The binder covers a surface where an aromatic and proline-containing patch lies among loops, strands and charged helical residues. That surface belongs to the target, a pyridoxamine 5'-phosphate oxidase N-terminal domain-containing protein from the Terrabacteria group.

Target sequence: MLTEVFFACLQHDGIVSVATTSADGEPHIANTWNKYLIVTEDEKILIPCYGFRKTERNAEACPHLAVTLGSHEVEGHRGMGTGFLLTGTAEFRKDGELFDRMKAKCPFANRVLIFTPDSCKQTL

Starting minibinder, 86 residues: GLEDLSRAELDKLFKQIFKASYKIIKKYRKSGDFKKARKKKYVAMKSIAKKFGVKFTADIFEFFLEAVNVFLAQLDDDDDDDLDDN

The predicted pose of the binder on its target:
């Protein structure tokens, strides 16, 4: 599901945006950065969390969410610059193997967002 | 360094780092005096690192600045509870 172009984007600075929906339908976007992601062998995307409290509450009520990321430094379909829209499900953890992996890379993290993509589309 | 701290100690350290940094950033946001804000963050971060027995190197300073950027990107209106233990 995740392509070479997707992984190329992760080698460059960029914003990762996480879009969630509250139980009553209100949209919320919170951000992190490409460099702090861990992609597991089974293509889960781990995101270090310290905040993301509203994001977490929304995901508990409506666990299917969207993630975008990209880079101006990766060649896309029509020239320099490309990005991705992912949809999938999220789980937040304070312990366990995936949290341990995240804590080792990002000692500031107090939780890990485990995002399991069900769709990954290159947007440009 | 940071590898010598327990998870509980790391959480306390970064809570203090984020609290001090957020206060400084808010103070200088309107003026845009980011050089002065960076210097104030350096002093505060050095003091906090000393309290936890962490040697304050250039690499640790840059890492703390990076961590603050992650925190700020993730901050929303409801995140004041992460900064308040009360």
């Amino acid at each position: 599901m995740l392509t070479e172009v997707f992984f190329a984007c992760l080698q460059h600075d960029g914003i990762v945006s996480v879009a969630t929906t509250s139980a009553d339908g209100e949209p919320h976007i919170a951000n992190t950065w490409n460099k702090y992601l861990i992609v597991t062998e089974d293509e889960k995307i781990l995101i270090p969390c310290y905040g993301f409290r509203k994001t977490e509450r929304n995901a508990e009520a409506c666990p299917h969410l969207a993630v975008t990321l990209g880079s101006h430094e990766v060649e896309g379909h029509r020239g320099m610059g490309t990005g991705f829209l992912l949809t999938g499900t999220a789980e937040f953890r304070k312990d366990g193997e995936l949290f341990d992996r995240m804590k080792a890379k990002c000692p500031f993290a107090n939780r890990v967002l485990i995002f399991t993509p069900d769709s990954c589309k290159q947007t440009l | 360094g940071l590898e010598d701290l327990s998870r509980a100690e790391l959480d306390k350290l970064f809570k203090q780092i984020f609290k001090a940094s957020y206060k400084i950033i808010k103070k200088y946001r309107k003026s845009g005096d980011f050089k002065k804000a960076r210097k104030k963050k350096y002093v505060a971060m050095k003091s906090i690192a000393k309290k936890f027995g962490v040697k304050f190197t250039a690499d640790i300073f840059e890492f703390f600045l990076e961590a603050v950027n992650v925190f700020l990107a993730q901050l929303d209106d409801d995140d004041d509870d992460d900064l308040d233990d009360n």

The binder's helix 1 lies against target Phe99, Lys103, Pro107 and Phe108. Helix 3 shares Phe108 and reaches target Tyr36 and Tyr50, and an acidic tail meets target Arg53 and Arg57. All structures here are modelled, and all binding effects are computed from them, not measured. Each step edits the baseline, the best binder so far, and only improvements are carried forward.

## Step 1: Positions 66, 76 and 79

Q: Binder Glu66 pairs with target Lys35, while Asp76 and Asp79 in the tail hydrogen-bond to the backbone of target Lys54 and Arg53. Is predicted binding worse with glutamate 66 to valine, aspartate 76 to glutamine and aspartate 79 to glutamine?

A: Yes, worse. No reliable bound structure emerges. Removing three acids near basic target residues may cost electrostatic attraction, but no single edit can be blamed.

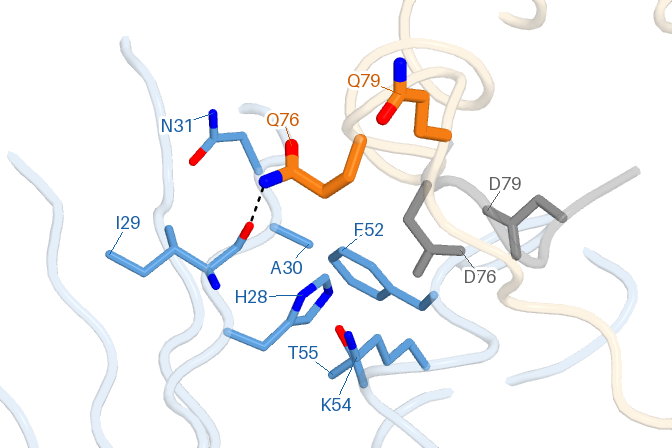
Aspartates 76 and 79 to glutamine, with old side chains gray, new ones orange, and target residues including His28, Phe52 and Lys54 blue. Each close-up shows one of several predicted models, with close polar atoms joined by dashes; the text goes by what most predictions agree on, which may be fewer bonds.

## Step 2: Position 18

Q: Phe18 in binder helix 1 rests against target Tyr50 and Phe108. True or false: phenylalanine 18 to leucine boosts predicted affinity.

A: False; predicted affinity goes down. The binder's placement becomes uncertain, so contacts cannot explain the loss in this baseline.

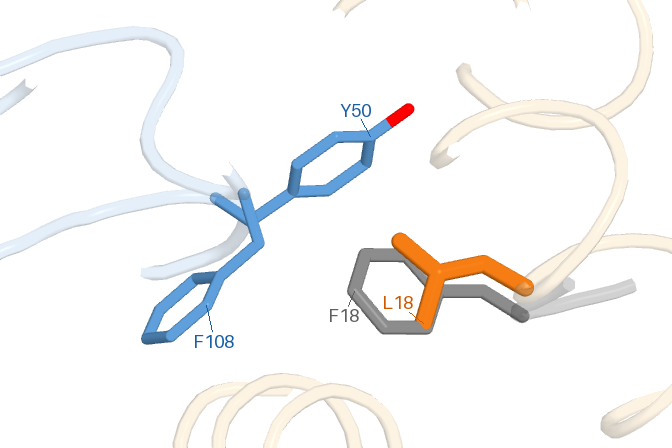
Phenylalanine 18 to leucine beside target Tyr50 and Phe108.

## Step 3: Position 63

Q: Phe63 in binder helix 3 lies against target Pro107 and Phe108. Good or bad for modelled binding: phenylalanine 63 to arginine?

A: Neither. Arg63 only grazes target Pro107, which suggests that the ring's packing is dispensable.

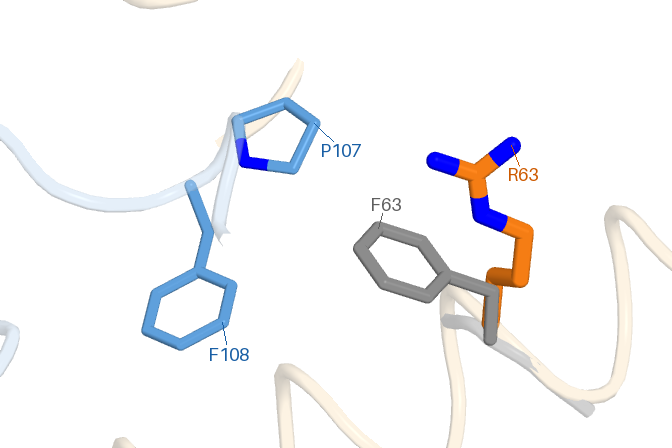
Phenylalanine 63 to arginine near target Pro107 and Phe108.

## Step 4: Positions 66, 67 and 71

Q: On binder helix 3, Glu66, Ala67 and Phe71 meet target Lys35, Phe108 and Tyr50, respectively. Say whether glutamate 66 to serine, alanine 67 to leucine and phenylalanine 71 to valine together raise predicted binding.

A: They don't; they lower it. The bound arrangement is unresolved. A lost charge pair, crowding at position 67 or lost aromatic packing could each contribute.

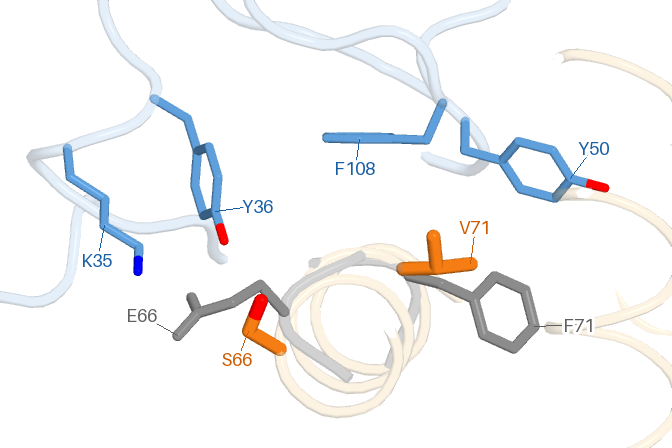
Glutamate 66 to serine and phenylalanine 71 to valine, with target Lys35, Tyr36, Tyr50 and Phe108.

## Step 5: Positions 70, 74 and 82

Q: Binder Val70 touches target Tyr36 and Phe108, Gln74 hydrogen-bonds to the target backbone at Pro48 and Tyr50 through Phe52, and Asp82 pairs with target Arg53. What happens to affinity with valine 70 to leucine, glutamine 74 to serine and aspartate 82 to serine?

A: Predicted affinity falls. Leu70 adds contacts with target Thr32 and Trp33, but Ser74 keeps only packing against target Phe52, and Ser82 loses the salt bridge. Serine is probably too short to replace glutamine's hydrogen bonds, though this step does not isolate that effect.

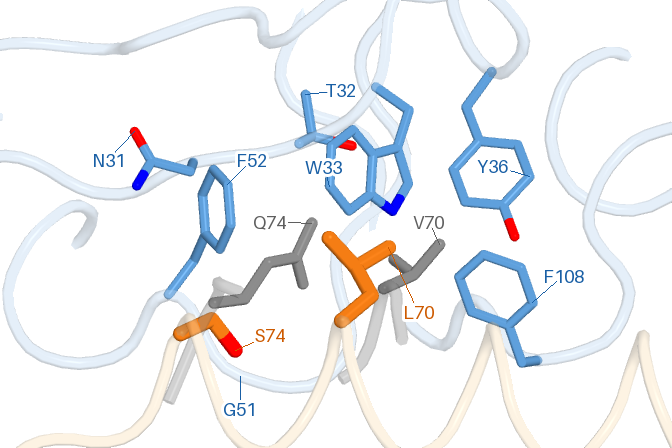
Glutamine 74 to serine and valine 70 to leucine among target Thr32, Trp33, Tyr36 and Phe52.

## Step 6: Position 82

Q: Asp82 in the binder's tail forms a salt bridge with target Arg53. Does aspartate 82 to alanine give better affinity than the baseline?

A: No, computed affinity is about equal. Ala82 merely brushes target Tyr50, so the salt bridge appears to contribute little.

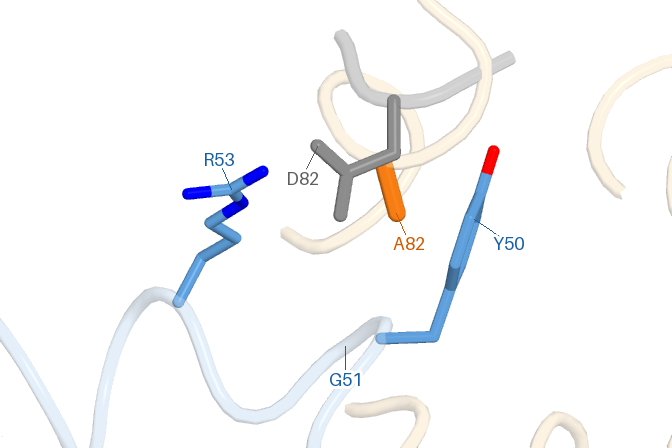
Aspartate 82 to alanine near target Tyr50, Gly51 and Arg53.

## Step 7: Positions 18, 74 and 79

Q: Binder Phe18, Gln74 and Asp79 all contact the target stretch from Tyr50 to Arg53. Is predicted binding worse with phenylalanine 18 to leucine, glutamine 74 to aspartate and aspartate 79 to asparagine?

A: Yes, worse, and the binder cannot be placed reliably. One possible contributor is that aspartate, unlike glutamine, cannot donate side-chain hydrogen bonds to backbone carbonyls.

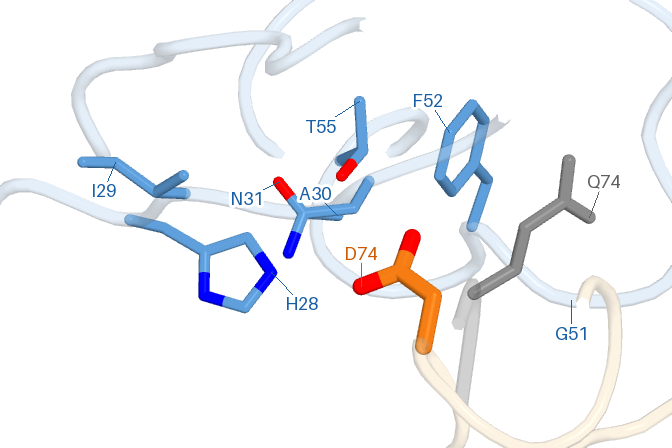
Glutamine 74 to aspartate, laid onto the earlier design's pose, near target Asn31, Gly51 and Phe52.

## Step 8: Position 7

Q: Arg7 in binder helix 1 leans on target Phe99 and pairs with target Asp100. True or false: arginine 7 to tyrosine boosts predicted affinity.

A: True, it goes up, and this becomes the baseline. Tyr7 keeps the Phe99 contact, hydrogen-bonds to Asp100 and lies against target Lys103, which binder Leu10 now touches too. The ring likely offers broader packing while its hydroxyl preserves a polar link.

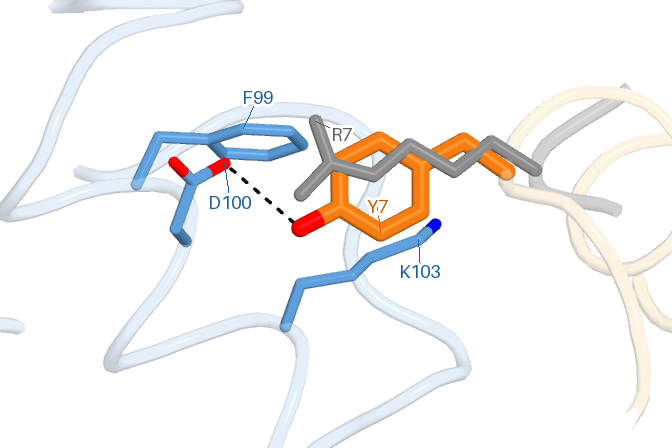
Arginine 7 to tyrosine with target Phe99, Asp100 and Lys103.

## Step 9: Position 63

Q: With Tyr7 in place, binder Phe63 still contacts target Pro107 and Phe108. Is phenylalanine 63 to arginine good or bad for modelled binding here?

A: Neither good nor bad. Arg63 again just skims target Pro107, supporting the idea that this position carries little of the interface.

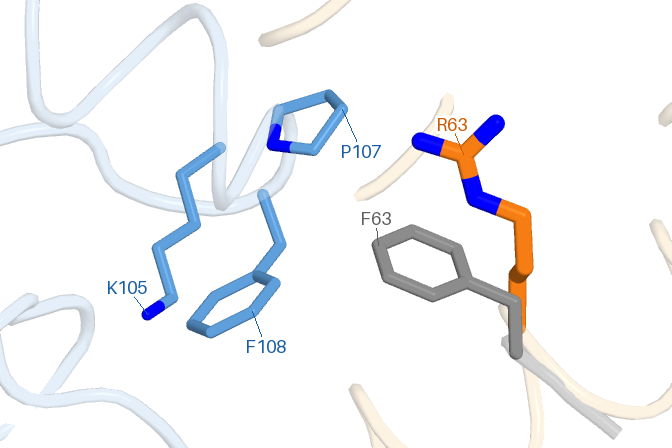
Phenylalanine 63 to arginine near target Lys105, Pro107 and Phe108.

## Step 10: Position 10

Q: Leu10 in binder helix 1 sits against target Lys103 and Pro107. Say whether leucine 10 to arginine raises binding.

A: It doesn't; predicted binding drops sharply. Arg10 keeps the Lys103 contact but loses Pro107. Trading nonpolar packing for a positive charge beside a lysine is the likely cost.

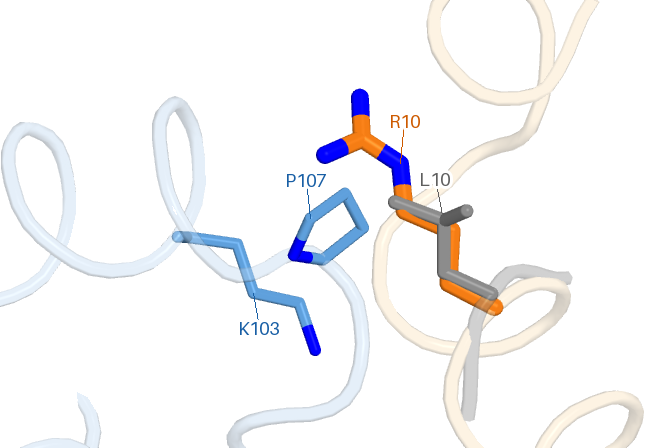
Leucine 10 to arginine beside target Lys103 and Pro107.

## Step 11: Position 18

Q: Binder Phe18 still touches target Tyr50 and Phe108. What happens to affinity when phenylalanine 18 to leucine enters the current baseline?

A: Predicted affinity rises, and the edit is kept. Leu18 touches only Tyr50, while binder Phe14 gains packing and a backbone hydrogen bond with that same target residue. Binder Glu66 also gains a hydrogen bond to target Tyr36.

The same edit lost in step 2, and the two baselines differ only at position 7. Perhaps Tyr7 steadies helix 1 enough for it to settle around the smaller side chain.

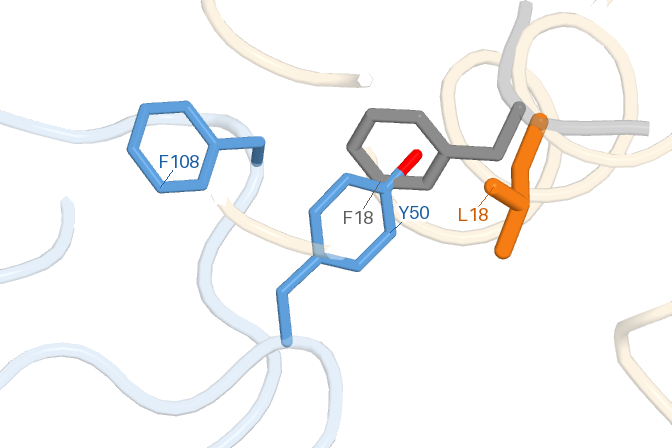
Phenylalanine 18 to leucine with target Tyr50 and Phe108.

## Step 12: Position 69

Q: Asn69 in binder helix 3 scarcely reaches target Trp33. Does asparagine 69 to serine give better affinity than the baseline?

A: No, computed affinity is poorer. Ser69 is just as marginal, while binder Asp76 loses contacts with target His28, Ala30 and Phe52. The local contacts do not explain that shift.

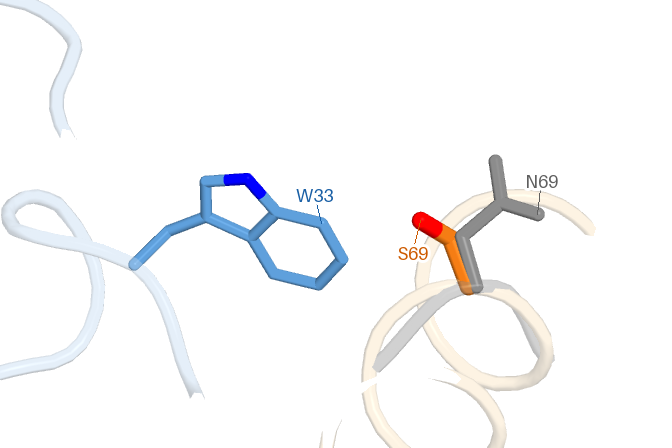
Asparagine 69 to serine beside target Trp33.

## Step 13: Position 14

Q: Phe14 in binder helix 1 nestles among target Tyr50, Pro107 and Phe108. Is the phenylalanine 14 to tyrosine variant predicted to bind worse than the baseline?

A: Yes, far worse. Tyr14 keeps the same partners, but binder Phe63 leaves target Phe108, binder Glu66 loses its hydrogen bond to target Tyr36, and the tail's contacts shift. The added hydroxyl may fit this nonpolar site poorly, although its own contacts show no penalty.

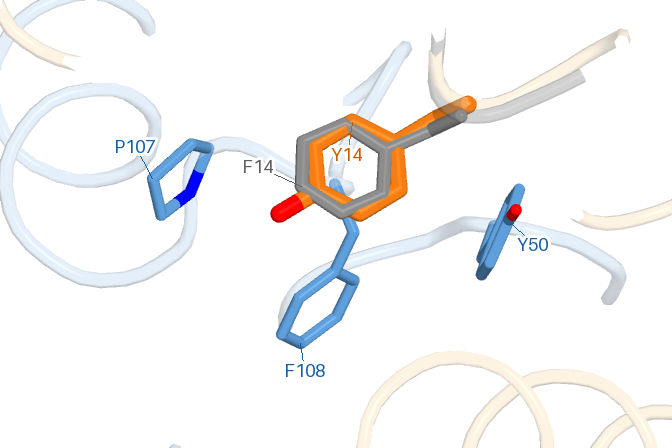
Phenylalanine 14 to tyrosine among target Tyr50, Pro107 and Phe108.

## Step 14: Position 70

Q: Val70 in binder helix 3 fits against target Tyr36 and Phe108. True or false: valine 70 to tyrosine boosts affinity.

A: False; predicted affinity goes down steeply. Tyr70 adds contacts with target Thr32, Trp33 and Pro48, including hydrogen bonds, yet binder Ala73 and Gln74 lose their backbone bonds to target Asn31. The large ring probably wedges the helix end away from that strand.

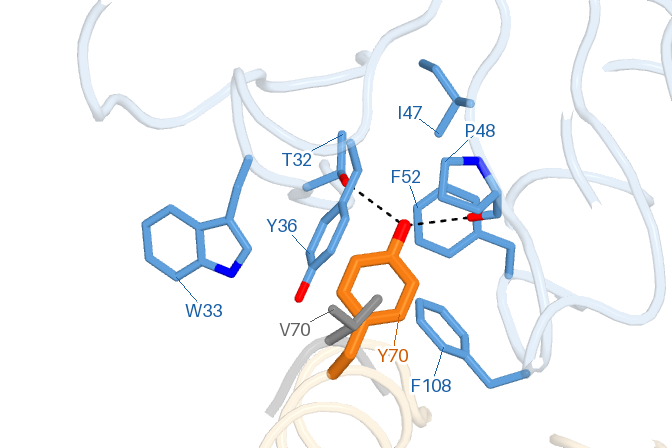
Valine 70 to tyrosine among target Thr32, Trp33, Tyr36, Pro48 and Phe108.

## Step 15: Positions 63, 69 and 82

Q: Binder Phe63 contacts target Pro107 and Phe108, while binder Asn69 and Asp82 only graze target Trp33 and Arg53. Good or bad for modelled binding: phenylalanine 63 to arginine, asparagine 69 to serine and aspartate 82 to alanine together?

A: Good, and all three join the baseline. Ser69 now hydrogen-bonds to target Trp33 through both backbone and side chain. Arg63 has no lasting target contact, Ala82 has only faint ones, and binder Leu2 reaches target Pro107.

The new bonds may help, but each edit alone was neutral or worse, so the credit belongs to the combination.

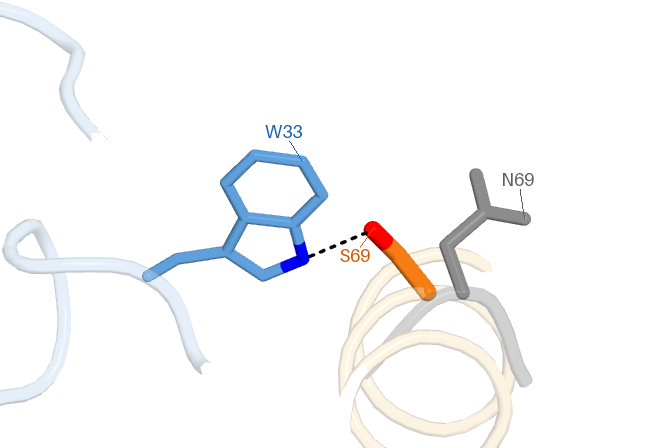
Asparagine 69 to serine with target Trp33.

## Step 16: Position 36

Q: Lys36 in binder helix 2 makes no consistent contact with the target. Say whether lysine 36 to alanine raises binding.

A: It doesn't; predicted binding is flat. Binder Arg63 and Glu66 pick up contacts, but Ala36 stays off the interface, which likely explains the indifference.

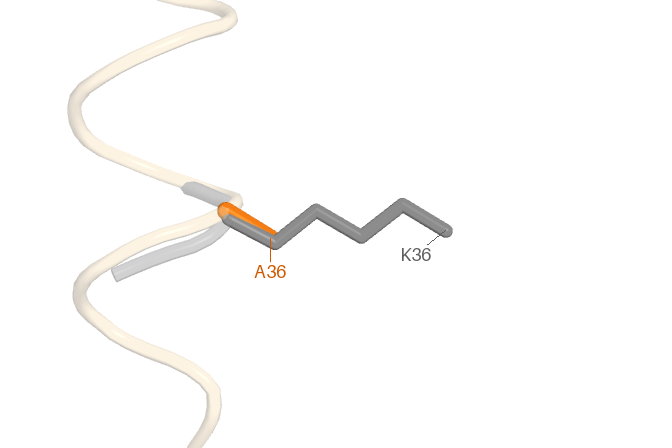
Lysine 36 to alanine, with no target residue close enough to draw.

## Step 17: Positions 10, 11 and 14

Q: Binder Leu10 and Phe14 together cover target Lys103, Pro107 and Phe108, and binder Asp11 pairs with that lysine. What happens to affinity with leucine 10 to phenylalanine, aspartate 11 to serine and phenylalanine 14 to tyrosine?

A: Predicted affinity falls sharply, and no dependable complex emerges. Tyr14 was damaging alone, and extra bulk at position 10 or removal of the acid may add to the cost.

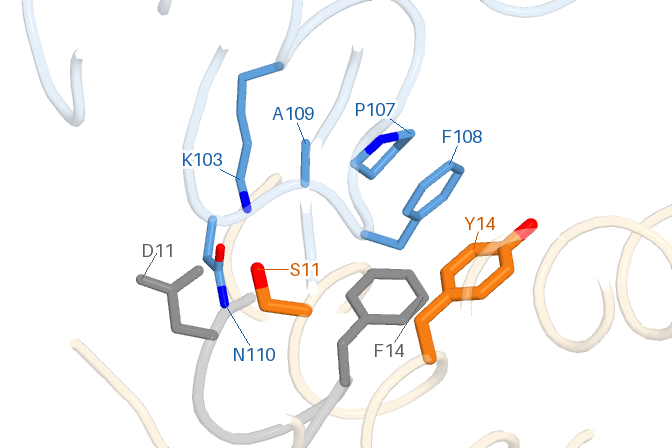
Phenylalanine 14 to tyrosine and aspartate 11 to serine near target Lys103, Pro107 and Phe108.

## Step 18: Position 14

Q: Binder Phe14 rests on target Pro107 and Phe108. Does phenylalanine 14 to methionine give better affinity than the baseline?

A: No, computed affinity is far poorer. Met14 touches target Tyr50 and Phe108 but loses Pro107, and binder Leu10, Leu18 and Val70 all lose some packing. Together with the tyrosine result, this suggests that the site needs phenylalanine's particular shape as well as its nonpolar character.

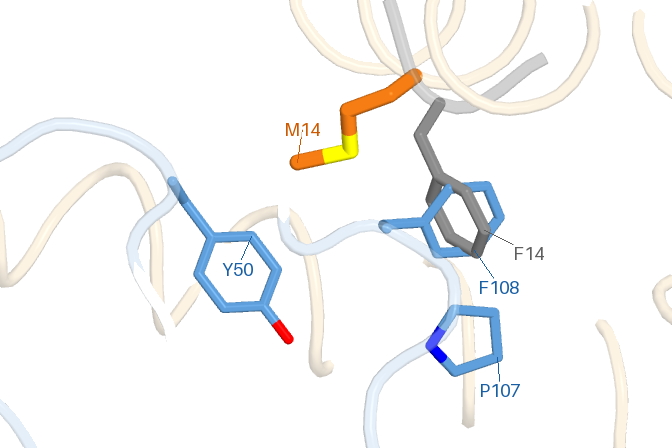
Phenylalanine 14 to methionine among target Tyr50, Pro107 and Phe108.

## What the target wants

The best design comes from step 15 and is predicted to bind far better than the start, with a confidently modelled interface. It carries arginine 7 to tyrosine, phenylalanine 18 to leucine, phenylalanine 63 to arginine, asparagine 69 to serine and aspartate 82 to alanine.

Final sequence: GLEDLSYAELDKLFKQILKASYKIIKKYRKSGDFKKARKKKYVAMKSIAKKFGVKFTADIFERFLEAVSVFLAQLDDDDDDALDDN

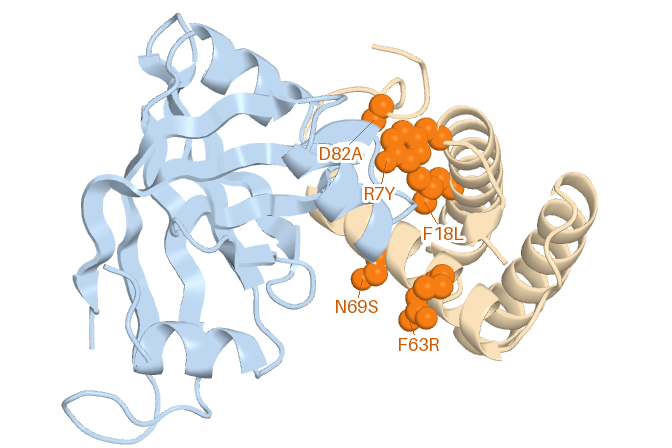
The final complex, with the target pale blue, the binder pale orange and side chains that differ from the start as orange spheres.

On binder helix 1, the predictions favor nonpolar Leu10 and Phe14 over the target's Pro107–Phe108 patch. Beside them, Tyr7 combines packing with a hydrogen bond, and Asp11 pairs with target Lys103. Leucine is favored at binder position 18 only once Tyr7 is present.

On helix 3, they favor compact Val70 against target Tyr36 and Phe108, and Ser69 beside target Trp33 when binder Arg63 and Ala82 accompany it. Binder Gln74 and Asp76 hydrogen-bond to the target backbone between Pro48 and Thr55 and look worth preserving, though neither was edited alone. Binder positions 36, 63 and 82 tolerate the single edits tried.

The predictions argue against arginine at binder position 10, tyrosine or methionine at 14, and a bulky ring at 70, even when it adds contacts.